# Editing a minibinder against a HepT-like protein

A histidine, with a second histidine as its next neighbour, marks a largely helical site on the target, a HepT-like domain-containing protein from Ignavibacteria. Here a 64-residue minibinder is edited against that site. All structures and outcomes are computed, and none is confirmed by experiment.

Target sequence: MHNQRYLQEVALELENLTFLIQELQKIIDAQELNEPDIVLKTATSSFMAQYYTGIENILKRISKYFSIPLPKSDSWHFELFSFFCNPPHSHLPILFTDDIKNEINELRKFRHRFHHGYSFTLEWDELLIGAKTVIDTFKPFSQNVNSFLQKSIKINS

Starting binder: EEDLLEIFFAALKALAERGSSIKVLKAFVNNFKDVAKENPNLGYSKKEIDEAIKEMEKIIKKYQ

Each mutant carries one or more swaps in the binder and is compared with the parent, the best design so far.

## L15T and N31L

Problem: Do L15T and N31L make a better or a worse binder in the model?

Solution: A worse one, with no reliable placement on the target. In the parent, Leu15 of the first helix rests on target Ala43 and Phe47, while Asn31 of the second hydrogen-bonds to target Ser46 and His115. Threonine offers less nonpolar surface and leucine cannot make those bonds, so either swap could be responsible.

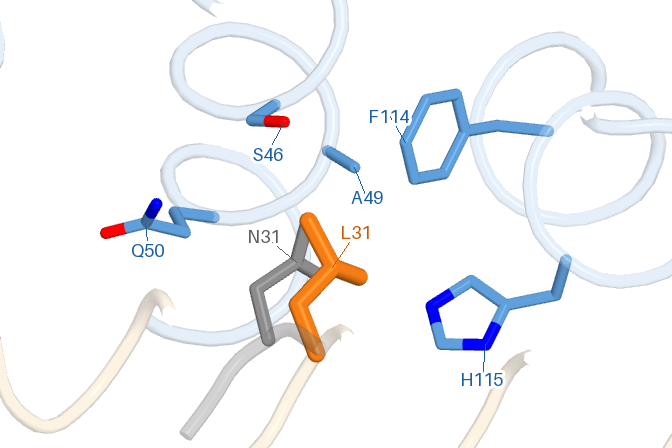
N31L near target Ser46, Gln50 and His115, with the old side chain gray, the new one orange and target residues blue. Each close-up shows one of several predicted models, with close polar atoms joined by dashes; the text follows the consensus of the predictions, so the two can differ.

## V24I

Problem: Could V24I boost predicted affinity?

Solution: No, it likely stays level, and the parent is kept. Isoleucine retains this second-helix position's contacts with target Phe19, Glu23 and Phe47 and also reaches Leu20. However, binder Lys23 loses its salt bridge to target Glu15, perhaps cancelling any gain.

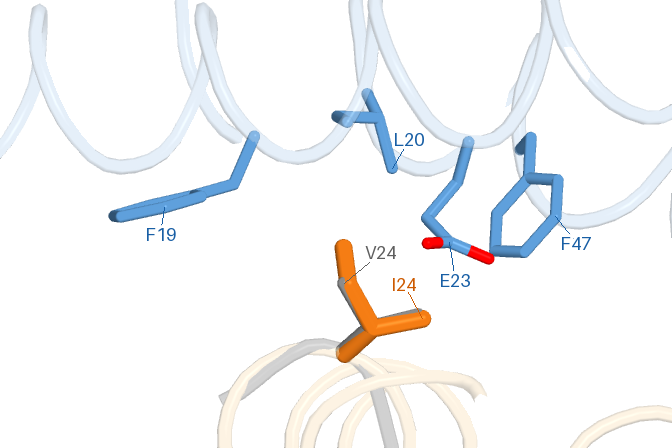
V24I beside target Phe19, Leu20, Glu23 and Phe47.

## S21Y, K23L and F28Y

Problem: What would you expect S21Y, K23L and F28Y to do to binding?

Solution: They are predicted to weaken it, leaving the pose uncertain. Binder Ser21, in a loop, only grazes the target. Leucine cannot replace Lys23's salt bridge, and tyrosine adds a hydroxyl where Phe28 meets target Ala43 and Ser46. The effects cannot be separated.

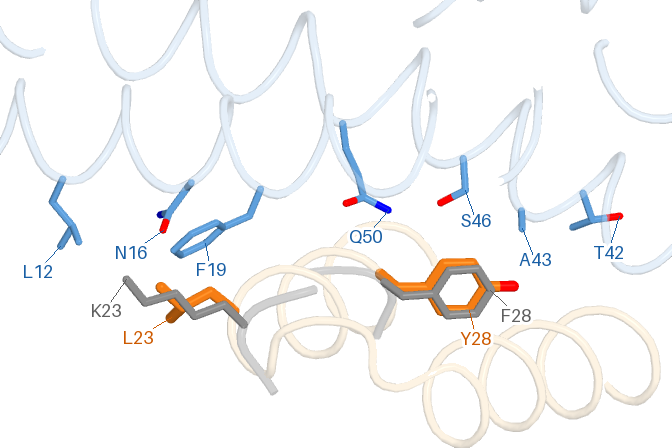
F28Y and K23L near target Phe19, Ala43 and Ser46.

## K23R and A27G

Problem: Is the predicted binder better or worse with K23R and A27G?

Solution: Far better, and this mutant becomes the parent. Arg23, in the second helix, keeps lysine's salt bridge to target Glu15 and its contact with Phe19, and its broad guanidinium group adds a hydrogen bond to Asn16. Gly27, like the alanine before it, only brushes target Gln50. The contacts point toward arginine, but neither swap is tested alone.

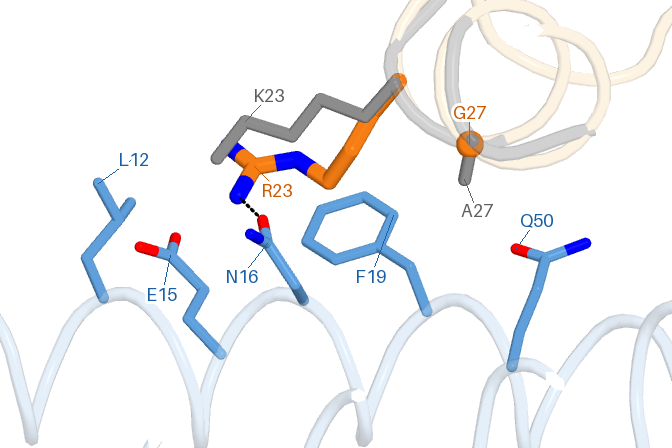
K23R and A27G with target Glu15, Asn16, Phe19 and Gln50.

## G27S, D34G and E38Q

Problem: Could G27S, D34G and E38Q raise predicted affinity?

Solution: No, it likely falls sharply, and no dependable pose emerges. Along the second helix, serine adds bulk near target Gln50, glycine removes the side chain lying against His115, and glutamine removes the charge paired with Arg111. Any of these might contribute.

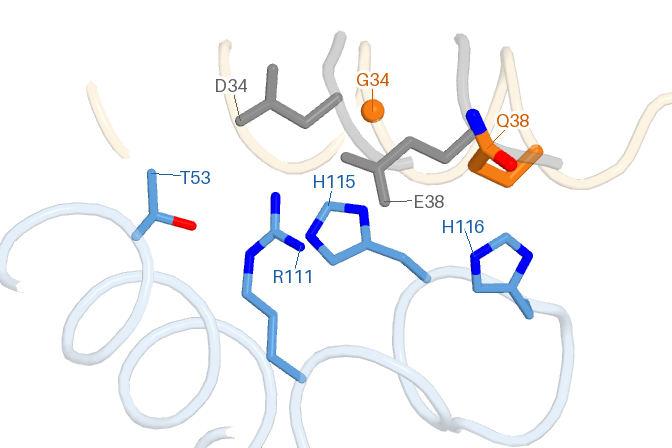
E38Q and D34G near target Arg111, His115 and His116.

## S20N

Problem: What should S20N do to modelled binding strength?

Solution: Probably weaken it. The binder's loop residue Ser20 hydrogen-bonds to target Glu23, whereas asparagine hardly reaches that carboxylate. Binder Arg23 also loses its salt bridge to target Glu15. A short hydroxyl side chain seems to suit this spacing better than an amide.

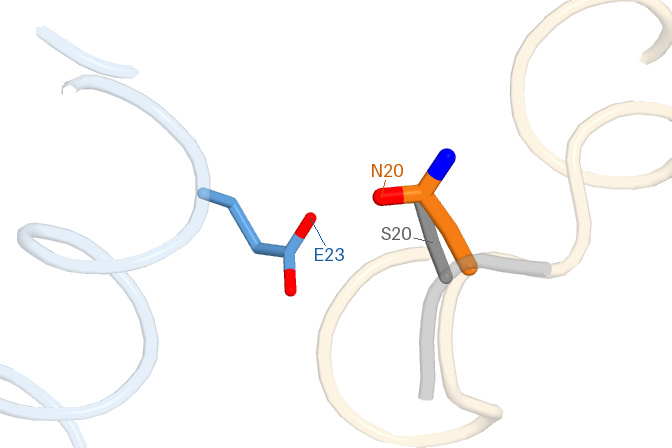
S20N beside target Glu23.

## A11R and V24L

Problem: Do A11R and V24L give a better or a worse predicted binder?

Solution: A far worse one, which the model cannot place with confidence. Binder Ala11, in the first helix, lightly touches target Val39 and Ala43, where a long charged arginine may not fit. Leucine at binder position 24 stays nonpolar but branches differently against target Phe19 and Phe47. Neither swap is isolated.

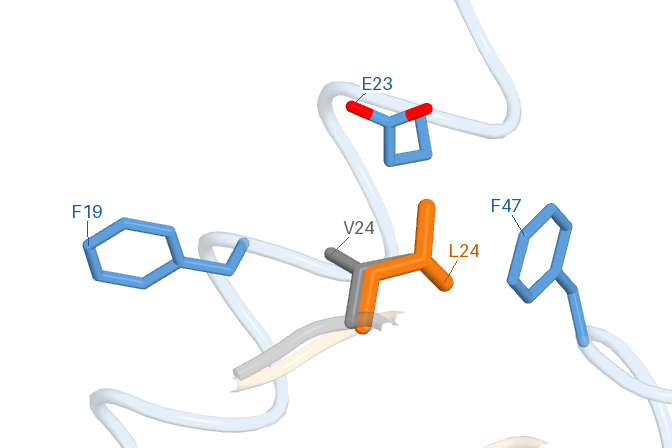
V24L, laid onto the parent's pose, with target Phe19, Glu23 and Phe47.

## E38Q

Problem: Could E38Q alone boost predicted affinity?

Solution: No, it likely reduces it greatly. Binder Glu38 forms a salt bridge with target Arg111 and a hydrogen bond with His115. Glutamine still lies against His115 and hydrogen-bonds to His116, but loses both of those earlier bonds. Since the side chains are similar in size, the negative charge appears to be what matters.

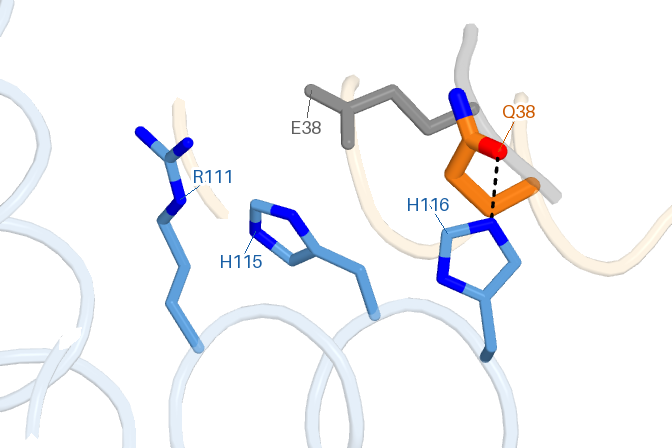
E38Q with target Arg111, His115 and His116.

## S20R, G27R and N31F

Problem: What would you expect from S20R, G27R and N31F?

Solution: Much weaker predicted binding, without a trustworthy pose. All three enlarge the binder's side chains, possibly crowding the interface. They also remove the groups through which Ser20 bonds to target Glu23 and Asn31 to target Ser46 and His115.

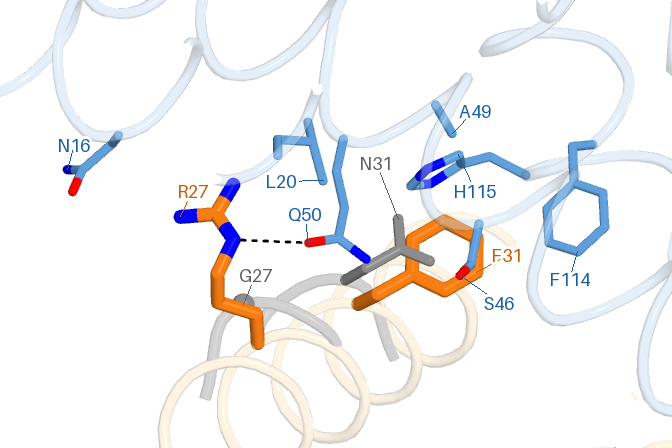
N31F and G27R near target Ser46, Gln50 and His115.

## A11Y, S20R and N31F

Problem: Do A11Y, S20R and N31F make the modelled binder better or worse?

Solution: Far worse, and its placement is unresolved. Binder Gly27 is untouched here, so S20R and N31F, shared with the previous mutant, are suspects. Yet tyrosine replacing Ala11 could also crowd target Val39 and Ala43.

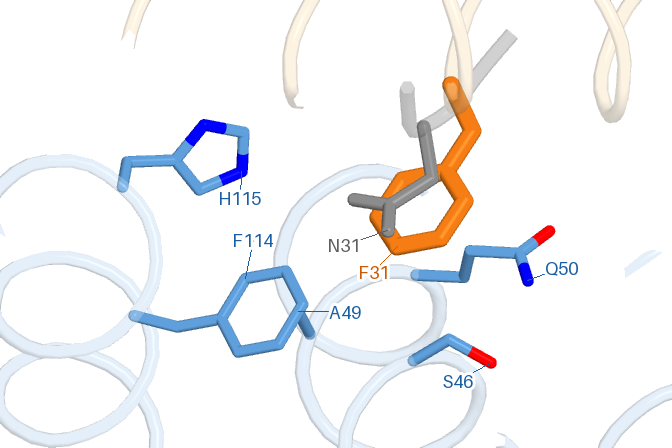
N31F near target Ser46, Gln50 and His115.

## V24K and D34S

Problem: Could V24K and D34S improve predicted affinity?

Solution: No, it likely drops steeply, with no settled pose. Lysine might pair with target Glu23, but it also brings charge against Phe19 and Phe47, where burial would be costly. Serine shortens the side chain touching target His115 and may share the blame.

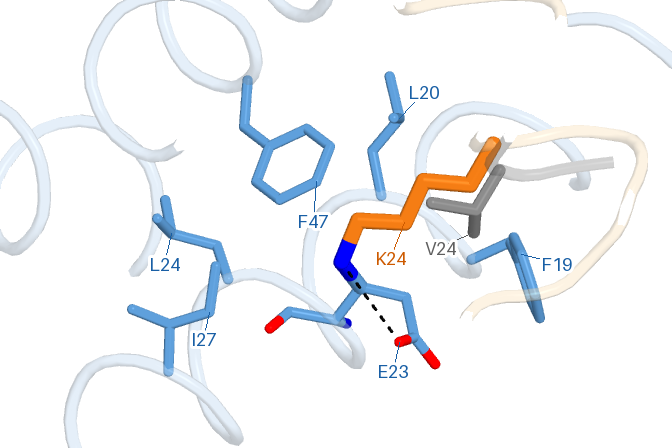
V24K among target Phe19, Leu20, Glu23 and Phe47.

## L15V and D34N

Problem: How would you expect L15V and D34N to affect binding?

Solution: The prediction is weaker binding. The shorter Val15 still touches target Phe47 but no longer Ala43, while Asn34 keeps aspartate's contact with target His115 without its charge. Binder Arg23 shifts its salt bridge from target Glu15 to Glu13. Reduced packing is a plausible cause, though the swaps are not separated.

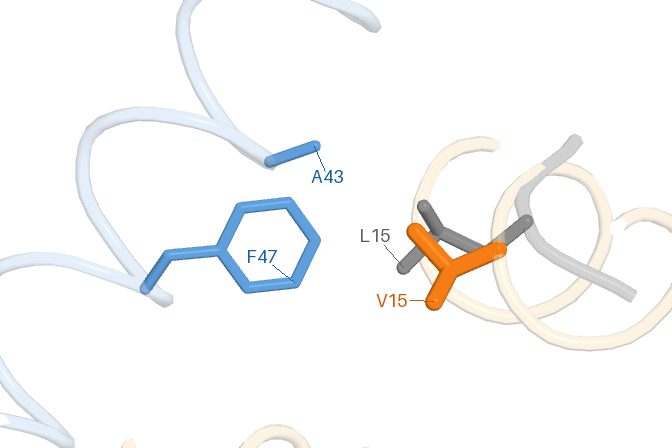
L15V beside target Ala43 and Phe47.

## V24I with Arg23 and Gly27

Problem: Does V24I make a better or a worse predicted binder now that the parent carries K23R and A27G?

Solution: A better one, and it becomes the parent. Ile24 touches the same target residues as valine: Phe19, Glu23 and Phe47. Its extra carbon may fill the space more snugly, but the contacts do not explain why it helps only now. A neutral swap can deserve another try in a new background.

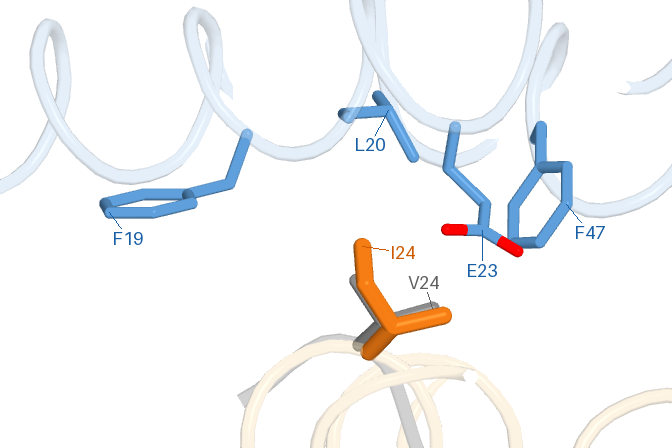
V24I against target Phe19, Leu20, Glu23 and Phe47.

## R18L

Problem: Could R18L boost predicted affinity?

Solution: No, it likely cuts it severely. Arg18, in the binder's first helix, only skims target Ile27, and leucine makes no lasting contact. Elsewhere, binder Ser20 loses its bond to target Glu23, and binder Arg23 loses its bonds to Glu15 and Asn16, pairing with Glu13 instead. The effect therefore seems indirect, perhaps through the shape of the nearby loop.

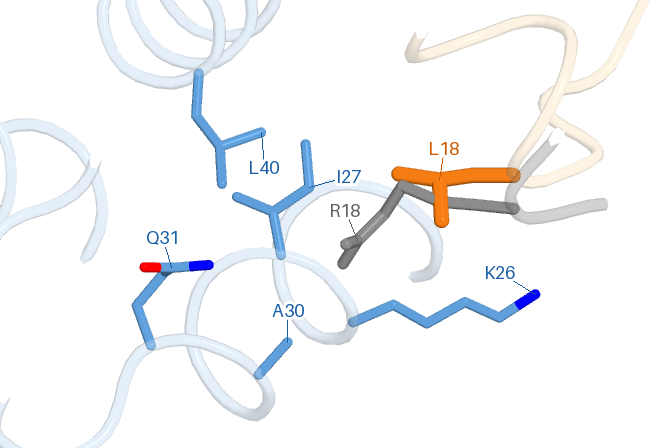
R18L near target Lys26, Ile27 and Leu40.

## A14T, V35I and G43P

Problem: What should A14T, V35I and G43P do to modelled binding?

Solution: Probably strengthen it, and all three pass to the new parent. Thr14, like alanine, just touches target Val39. Ile35 presents a larger nonpolar side chain to the same target Phe114 and His115. Pro43 newly grazes target Tyr118 and may stiffen its loop, where binder Asn39 gains a hydrogen bond to the backbone of target His115. No single swap can take the credit.

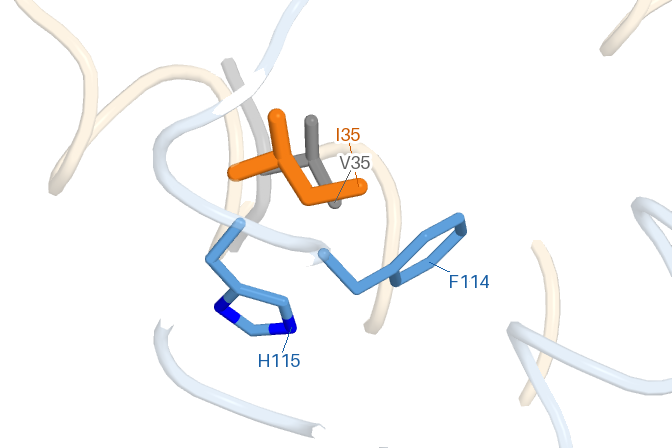
V35I against target Phe114 and His115.

## F28L

Problem: Does F28L yield a better or a worse predicted binder?

Solution: A worse one, so the parent stays. Binder Phe28 rests on target Ala43 and Ser46, whereas leucine makes only glancing contact with Ser46 and Gln50. Binder Arg23 again trades target Glu15 and Asn16 for Glu13. The ring probably covers surface that leucine cannot.

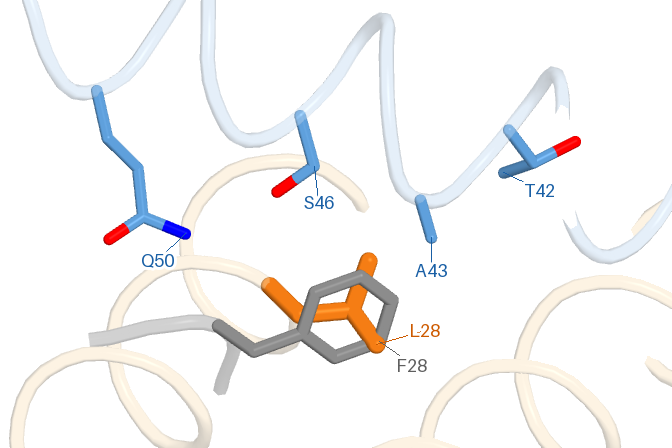
F28L near target Ala43, Ser46 and Gln50.

## What this target wants from a binder

The best design carries A14T, K23R, V24I, A27G, V35I and G43P. It has a confidently modelled interface and is predicted to bind far better than the starting binder.

Final binder: EEDLLEIFFAALKTLAERGSSIRILKGFVNNFKDIAKENPNLPYSKKEIDEAIKEMEKIIKKYQ

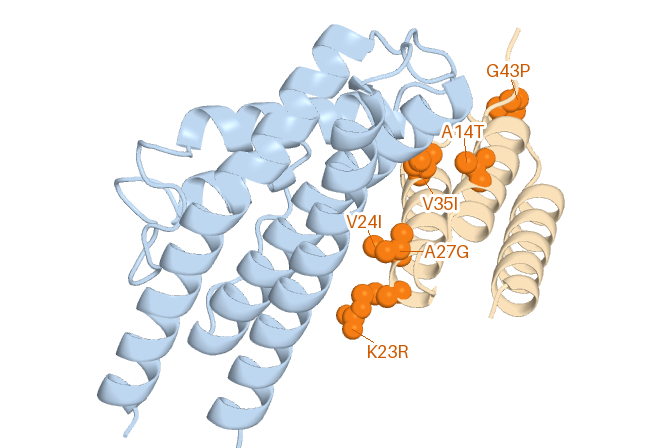
The final complex, with the target pale blue, the binder pale orange and side chains that differ from the start as orange spheres.

The predictions favor a nonpolar centre: binder Leu15 and Ile24 against target Phe47, with Ile24 also on Phe19, and the Phe28 ring over target Ala43 and Ser46. Binder Ile35 covers target Phe114 and His115, while the untested Ile7, Phe8 and Ala10 rest on target Thr42 and Val39.

Around that centre they favor matched polar partners. Single swaps support a negative Glu38 facing target Arg111 and a small Ser20 facing target Glu23. Combined swaps suggest, less firmly, Arg23 for target Glu15 and Asn16, and Asn31 for target Ser46 and His115.

They argue against neutralizing binder Glu38, shrinking Phe28 or replacing Arg18 with leucine, despite that arginine's slight contact. Bulky residues at binder positions 11, 20, 27 and 31, and lysine at 24, also look unpromising, although each appears only alongside other swaps.